# Mutating a nanobody against a CRM domain-containing protein

The target, a CRM domain-containing protein: MDEPKPLTGAEKKELRGIAQRLKPHVHIGKQGLSETVLAEIEMALTKNGLIKIRFDADRTWIKQYAAEIAQKTQSEHVGGVGKVGIFFRDMPEED

The starting nanobody, numbered sequentially rather than by an antibody scheme: QVQLVESGGGLVQAGGSLRLSCAASGSTSSIILMGWYRQAPGKQRELVAAIIGRVPVEYGDFVKGRFTISRGNAKNTVYLQMNSLSVEDTAVYYCAAKTEDSPGDEFDYWGQGTQVTVSS

Predicted starting complex, target first:
């Protein structure tokens, strides 16, 4: 089982900067992380690798959602401001 | 201490395709971001695409899905696949890299450029 390479601090900084110009790829409403929403997040990560998620939730819930998303999609939560979270997942090596 | 060498430029008919390559050498383990820029005569240099790891992280608005940045099996090489080319894509294309030791927020290293000319 391949272990994902952790991002360096410099890489996270670049990703946060780039993500400032992105529009949210996924919105999470008050119903939270449904099976359908997680599938949408997975599709967005597969397509883009770097995504922005907007949360319609309080800060406490956003923190919990971000941790759960990172765990379930095997992505890294690289930052966020306000009600936004930024997630990155590198692509696997070919073969 | 990074060197970047582009290849793959040339003359192509409108509607055609071209694949650019960029080979990085030197202190390549310090590279955190690679990308492609272009500059047409009389215009400012503009971002075409950028990549972190194997993930394309940004494309210029003018790309509109026609170009794809990717990383080769040799991780020191990036490619730009350009499809559906038009005369407006005529420019010198530059490979660029940013390292973790960069003092600014701009790319530190640039290649010499490769000319892409699209004829109608």
């Amino acid at each position: 089982m391949d272990e994902p390479k952790p991002l360096t601090g410099a890489e996270k900084k670049e990703l946060r900067g780039i993500a400032q110009r992105l529009k949210p790829h996924v919105h999470i409403g008050k119903q939270g992380l449904s099976e359908t929403v997680l599938a949408e997040i997975e599709m967005a990560l597969t397509k883009n690798g770097l995504i922005k998620i907007r949360f319609d939730a309080d800060r406490t819930w956003i923190k919990q959602y971000a941790a759960e998303i990172a765990q379930k999609t095997q992505s890294e939560h690289v930052g966020g401001v306000g009600k936004v979270g930024i997630f990155f997942r590198d692509m696997p090596e070919e073969d | 201490q990074v060197q970047l060498v582009e290849s793959g430029g040339g003359l192509v008919q409108a509607g055609g395709s071209l694949r650019l390559s960029c080979a990085a050498s030197g202190s390549t383990s310090s590279i955190i971001l690679m990308g492609w820029y272009r500059q047409a005569p009389g215009k400012q240099r503009e971002l075409v695409a950028a990549i972190i790891g194997r993930v394309p992280v940004e494309y210029g608005d003018f790309v509109k899905g026609r170009f794809t940045i990717s990383r080769g099996n040799a991780k020191n090489t990036v490619y730009l696949q350009m499809n559906s080319l038009s005369v407006e894509d005529t420019a010198v294309y530059y490979c660029a890299a940013k390292t973790e030791d960069s003092p600014g927020d701009e790319f530190d290293y640039w290649g010499q450029g490769t000319q892409v000319t699209v004829s109608s």

Every structure and outcome here is a computed prediction, and none has been measured in a laboratory.

## Trial 1: Arg54 to Asn, Lys98 to Arg

Q: What happens when the nanobody's Arg54 (CDR2) becomes Asn and its Lys98 (CDR3) becomes Arg?

A: The variant is predicted to bind much more weakly than the parent, the best design so far. In the parent, Arg54 forms a salt bridge with target Glu93, and Lys98 with target Glu14. The variant cannot be placed reliably, and neither mutation can be blamed alone.

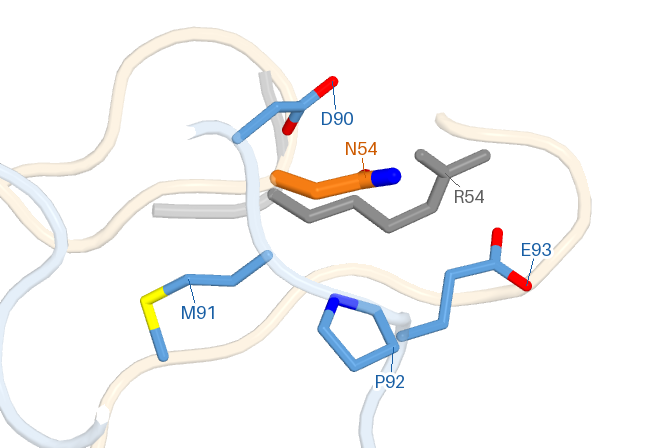
Arg54 to Asn near target Asp90 and Glu93, with the old side chain gray, the new one orange and target residues blue. Throughout, dashed lines are the polar contacts of just the one model drawn; the text goes by what most predictions agree on, which may be fewer bonds.

## Trial 2: Glu100 to Lys

Q: What does reversing this CDR3 charge do?

A: Predicted binding is far weaker. Glu100 only grazes target Ala10, and the variant's position is uncertain, so the contacts do not explain the loss.

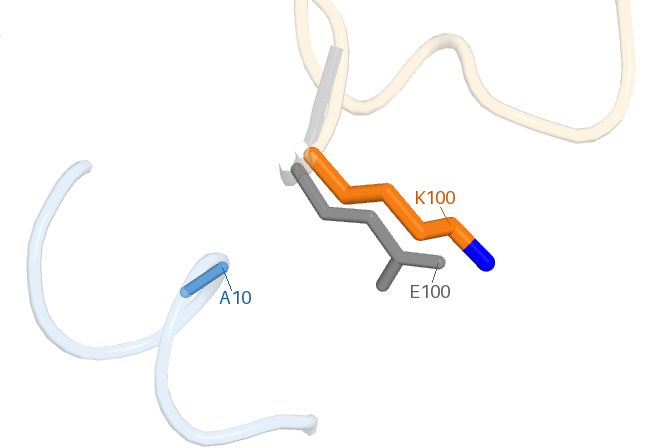
Glu100 to Lys beside target Ala10.

## Trial 3: Ile32 to Gln

Q: How does a polar residue fare here in CDR1?

A: It is predicted to bind much more weakly. Ile32 rests against Ala10, Glu11 and Glu14 on a target helix. Gln may suit their nonpolar portions poorly, though no dependable placement shows this.

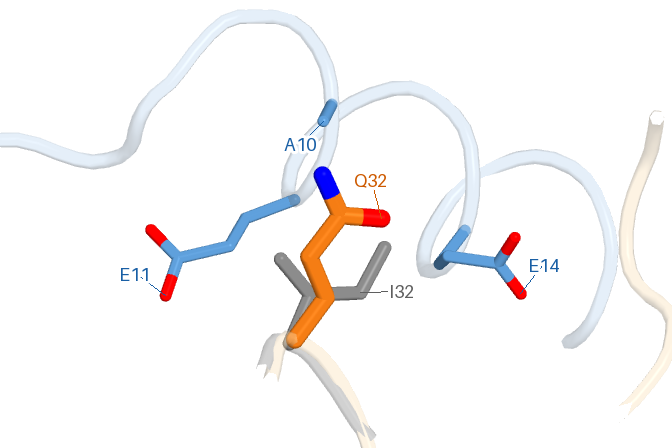
Ile32 to Gln, overlaid on the parent's pose, with target Ala10, Glu11 and Glu14.

## Trial 4: Arg54 to Lys

Q: What if Lys supplies the positive charge at position 54?

A: Weaker binding is predicted. Arg54 pairs with target Glu93 and hydrogen-bonds through its backbone to target Asp90. The new contacts are uncertain, but Arg's reach or shape may matter beyond its charge.

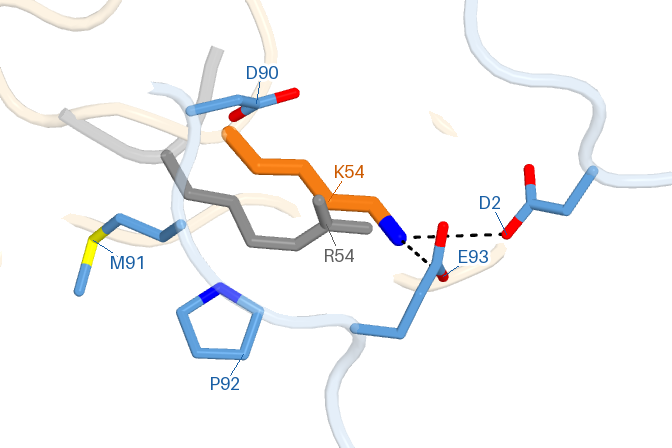
Arg54 to Lys with target Asp90, Met91, Pro92 and Glu93.

## Trial 5: Ile52 to Phe

Q: What does an aromatic ring do at this CDR2 position?

A: The variant is predicted to bind much more tightly and becomes the parent. Ile52 meets only target Leu15, whereas Phe52 also reaches target Leu7, Glu11 and Phe88. The ring probably fills this largely hydrophobic patch better. Nearby, binder Leu33 gains contact with target Glu14, while Ile32 leaves target Ala10.

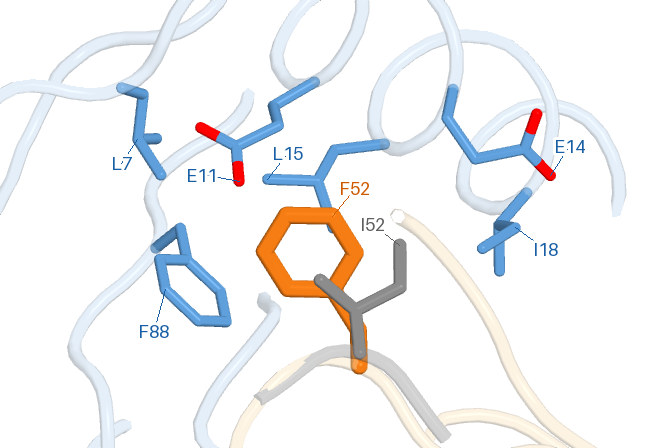
Ile52 to Phe among target Leu7, Glu11, Leu15 and Phe88.

## Trial 6: Leu33 to Ile, Phe52 to Ile

Q: What follows from placing Ile at both CDR1 position 33 and position 52?

A: Modelled binding weakens sharply. Ile52 keeps only target Leu15, and Ile33 just brushes target Glu14 and Ile18. Losing the ring is a likely cause, although Ile33 may contribute.

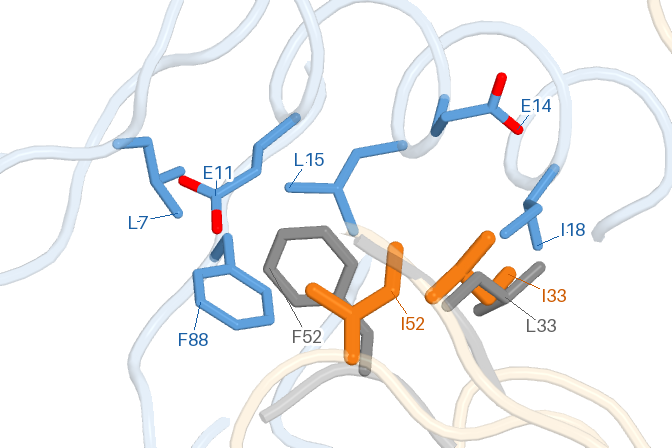
Leu33 to Ile and Phe52 to Ile with target Glu14, Leu15, Ile18 and Phe88.

## Trial 7: Lys98 to Ser, Glu100 to His

Q: How does replacing these charged CDR3 residues turn out?

A: The design is predicted to bind far more weakly. In the parent, Lys98 pairs with target Glu14 and Glu100 lies against target Ala10. Ser cannot form that salt bridge, but the variant's placement is unclear and the mutations cannot be separated.

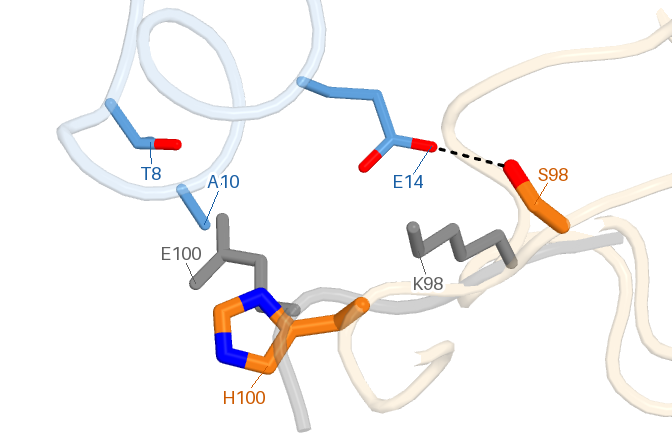
Lys98 to Ser and Glu100 to His near target Thr8, Ala10 and Glu14.

## Trial 8: Phe52 to Ile, Lys98 to Arg

Q: What if Ile52 is combined with Arg98?

A: Much weaker binding is expected, and no reliable arrangement emerges. Removing the ring from the target's hydrophobic patch undoes trial 5. Whether Arg98 could preserve the salt bridge to target Glu14 remains unknown.

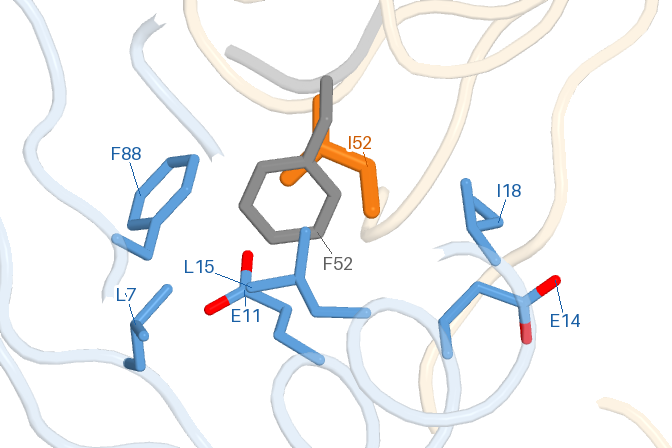
Phe52 to Ile with target Leu7, Leu15 and Phe88.

## Trial 9: Arg54 to Trp, Glu58 to Gln

Q: What happens when these CDR2 residues become neutral?

A: The nanobody is predicted to bind much more weakly. Trp54 keeps the backbone hydrogen bond to target Asp90 but loses the salt bridge to Glu93. Gln58 touches target Ile18, where Glu58 pairs with target Arg21. The added packing apparently cannot replace the charge pairs.

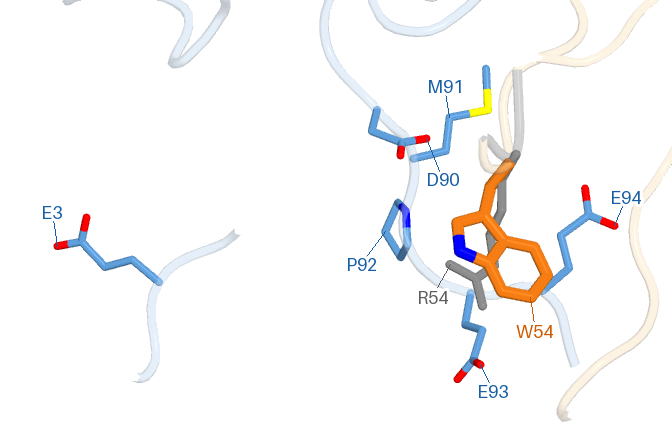
Arg54 to Trp alongside target Asp90, Met91 and Glu93.

## Trial 10: Gly53 to Arg, Arg54 to Asn

Q: What does shifting Arg one place along CDR2, leaving Asn behind, do?

A: Predicted binding weakens. Gly53 only skims target Asp90, while Arg53 hydrogen-bonds to the target backbone at Lys5 and Pro6 and pairs with Glu11. However, Asn54 cannot form the salt bridge to target Glu93, and Glu58 loses its bridge to target Arg21. These losses may outweigh the gains, even with binder Lys75 now pairing with target Glu93.

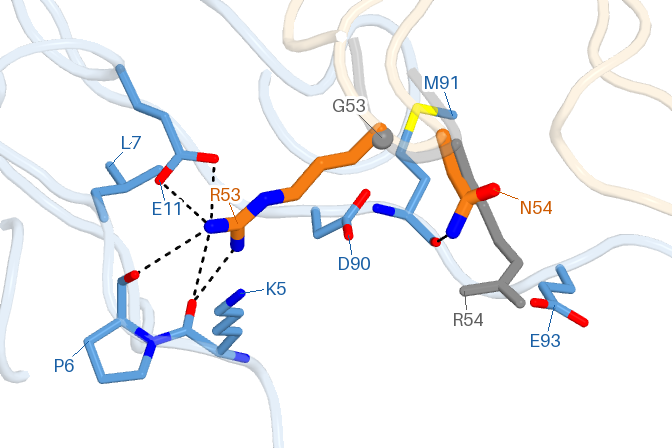
Gly53 to Arg and Arg54 to Asn with target Lys5, Pro6, Glu11 and Glu93.

## Trial 11: Ile32 to Val, Pro103 to Ser

Q: How do a shorter side chain in CDR1 and a Ser in CDR3 fare?

A: Predicted binding is about the same, and the parent stays. Val32 keeps Ile32's contacts with target Glu11 and Glu14. Position 103 makes no lasting target contact in either design.

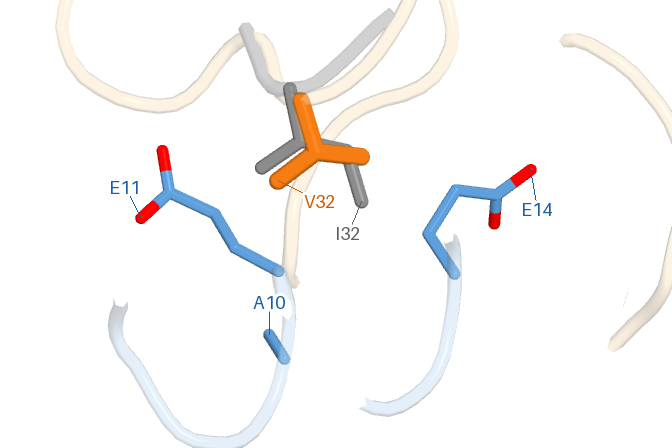
Ile32 to Val beside target Ala10, Glu11 and Glu14.

## Trial 12: Gly53 to Ala, Arg54 to Lys

Q: What comes of pairing Ala53 with Lys54?

A: This variant is predicted to bind more weakly. Ala53, like Gly, hardly reaches the target. Lys54 forms salt bridges with target Asp90 and Glu93, but binder Glu58 loses its bridge to target Arg21, which may account for part of the decline.

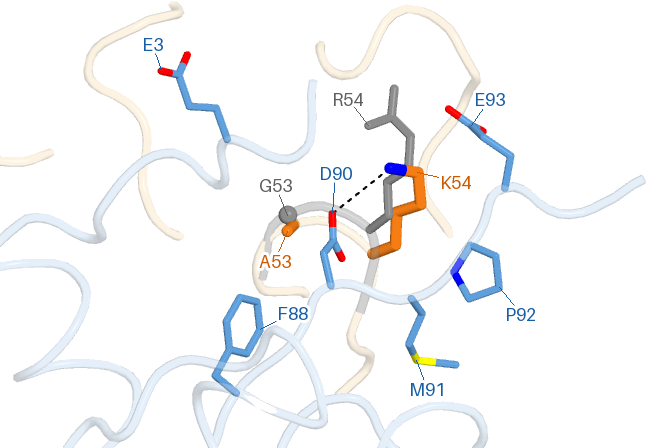
Gly53 to Ala and Arg54 to Lys near target Phe88, Asp90 and Glu93.

## Trial 13: Phe52 to Asn

Q: What if a small amide replaces the ring?

A: Computed binding is far weaker, with no trustworthy placement. Asn is probably too short and polar to cover target Leu7, Leu15 and Phe88 as Phe52 does.

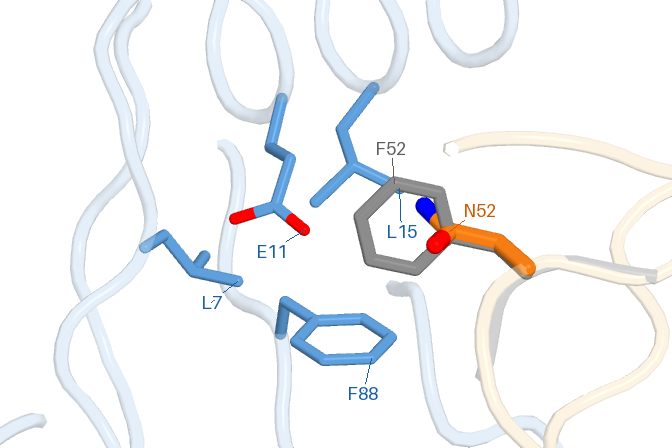
Phe52 to Asn, overlaid on the parent's pose, with target Leu7, Glu11, Leu15 and Phe88.

## Trial 14: Val55 to Phe

Q: What does an aromatic ring do further along CDR2?

A: The result is weaker predicted binding. Val55 nestles against target Gly49, Phe88, Asp90 and Met91. Phe55 keeps target Phe88 but shifts toward Asn48 and Leu50, and binder Glu58 loses its salt bridge. The extra bulk may displace the loop.

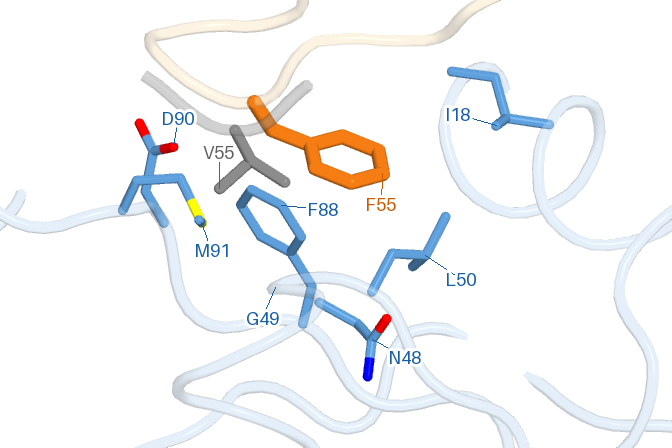
Val55 to Phe among target Asn48, Gly49, Leu50 and Phe88.

## Trial 15: Leu33 to Tyr

Q: How does Tyr fare at position 33?

A: The nanobody is predicted to bind much more weakly. Tyr33 retains Leu33's contact with target Glu14 and adds target Ile18, so the contacts leave this result unexplained.

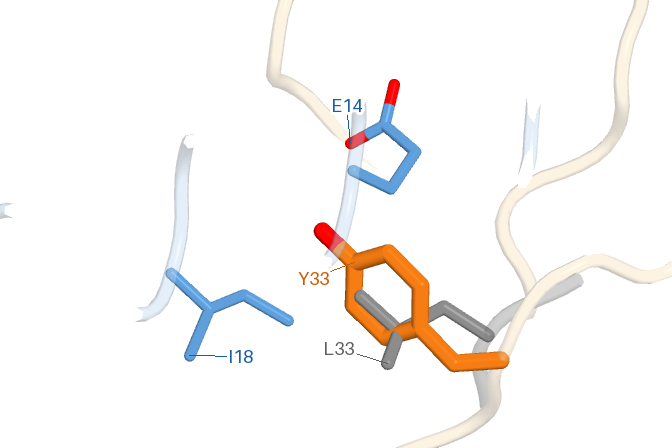
Leu33 to Tyr beside target Glu14 and Ile18.

## Trial 16: Phe52 to Tyr, Pro56 to Phe

Q: What happens with both of these aromatic substitutions in CDR2?

A: Predicted binding falls steeply, and the variant's position is unresolved. Tyr may push a hydroxyl into the hydrophobic patch that Phe52 occupies. Replacing Pro56, which rests on target Met91, may also reshape the loop.

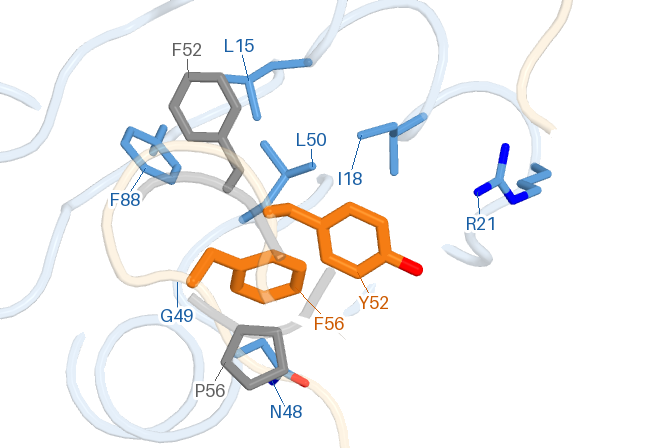
Phe52 to Tyr and Pro56 to Phe with target Leu15, Ile18, Leu50 and Phe88.

## Trial 17: Phe52 to His

Q: What if the ring at position 52 is an imidazole?

A: Much weaker binding is predicted, without a settled placement. His is smaller and more polar than Phe, suggesting that aromaticity alone does not satisfy target Leu7, Leu15 and Phe88.

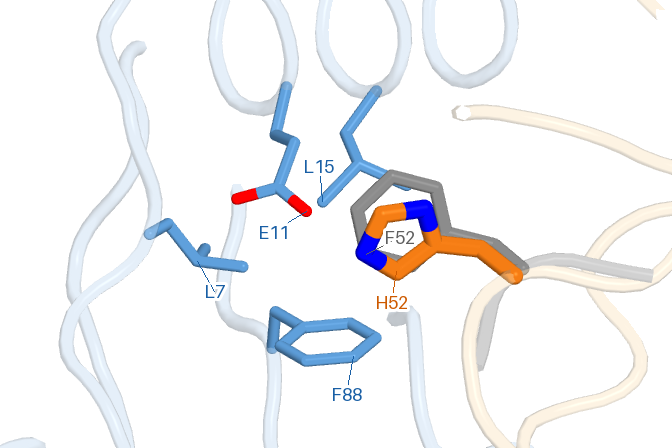
Phe52 to His near target Leu7, Glu11, Leu15 and Phe88.

## Trial 18: Phe52 to Leu

Q: How does Leu compare with Phe here?

A: The Leu variant is predicted to bind more weakly. It keeps target Glu11, Leu15 and Phe88 but misses Leu7. The loss is milder than with Asn or His, consistent with a site that rewards both hydrophobicity and fit.

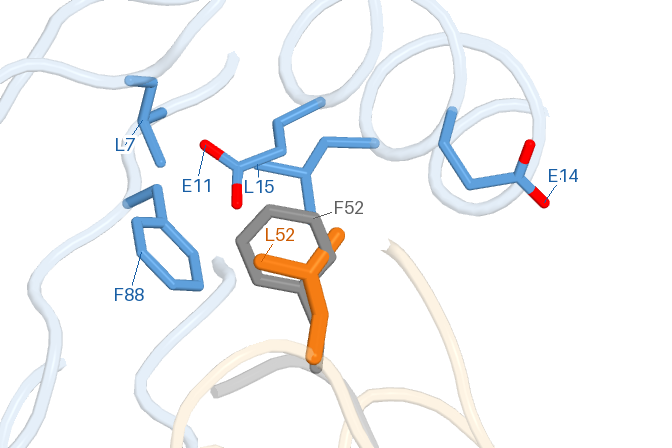
Phe52 to Leu among target Leu7, Glu11, Leu15 and Phe88.

## Trial 19: Gly53 to Arg, Ser102 to Ala

Q: What comes of pairing Arg53 with Ala102 in CDR3?

A: The variant is predicted to bind more tightly and becomes the parent. Where Gly53 only skims target Asp90, Arg53 hydrogen-bonds to the target backbone at Lys5 and Pro6, pairs with Glu11 and lies against Lys5, Phe88 and Asp90. Unlike in trial 10, binder Arg54 and the Glu58 salt bridge remain. Position 102 makes no stable contact before or after, so Arg53 is the likelier contributor, though it is never tested alone.

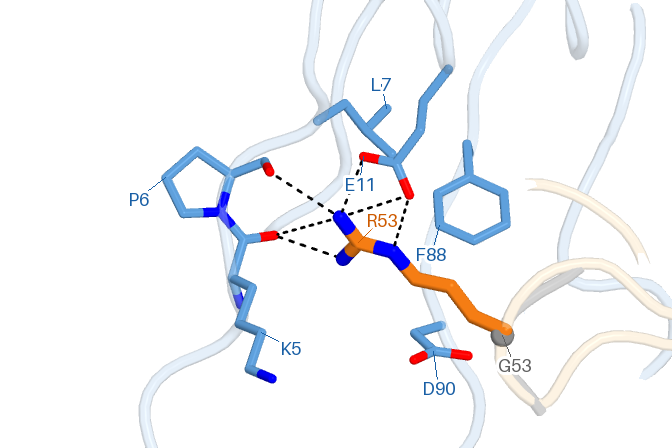
Gly53 to Arg with target Lys5, Pro6, Glu11, Phe88 and Asp90.

## The resulting design: Ile52 to Phe, Gly53 to Arg, Ser102 to Ala

The best design overall comes from trial 19 and is predicted to bind much more tightly than the starting nanobody, with a confidently modelled interface.

Its sequence: QVQLVESGGGLVQAGGSLRLSCAASGSTSSIILMGWYRQAPGKQRELVAAIFRRVPVEYGDFVKGRFTISRGNAKNTVYLQMNSLSVEDTAVYYCAAKTEDAPGDEFDYWGQGTQVTVSS

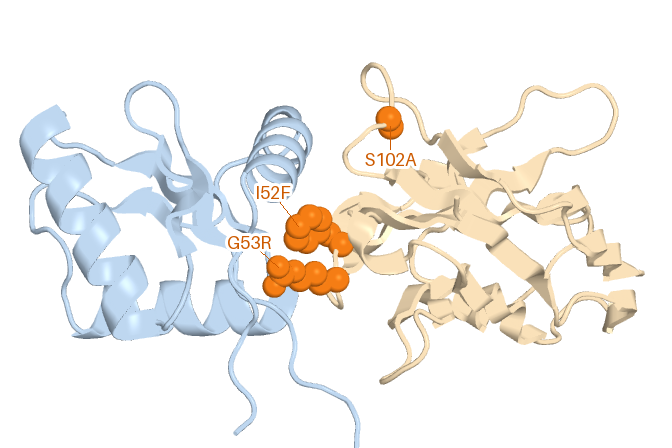
The whole final complex, with the target pale blue, the binder pale orange and side chains that differ from the start as orange spheres.

## What this target wants from a binder

The predictions favor an interface carried by CDR2. Position 52 does best with Phe, covering target Leu7, Leu15 and Phe88. Beside it, they favor Arg at both 53 and 54, which in the final design pair with target Glu11 and Asp90 and hydrogen-bond to the target backbone. Compact Val55 and Val57 add packing, and acidic Glu58 meets target Arg21.

Along the target helix, the favored designs keep a branched hydrophobic residue, Ile or Val, at binder position 32, and Lys98 opposite target Glu14. Lys98 and Glu58 change only alongside other mutations, so their individual importance is inferred.

The predictions disfavor smaller or polar residues at 52, replacing Arg54 even with Lys, aromatic bulk at 33 or 55, Gln at 32 and Lys at 100. New contacts appear most useful when they leave the existing charge pairing largely in place.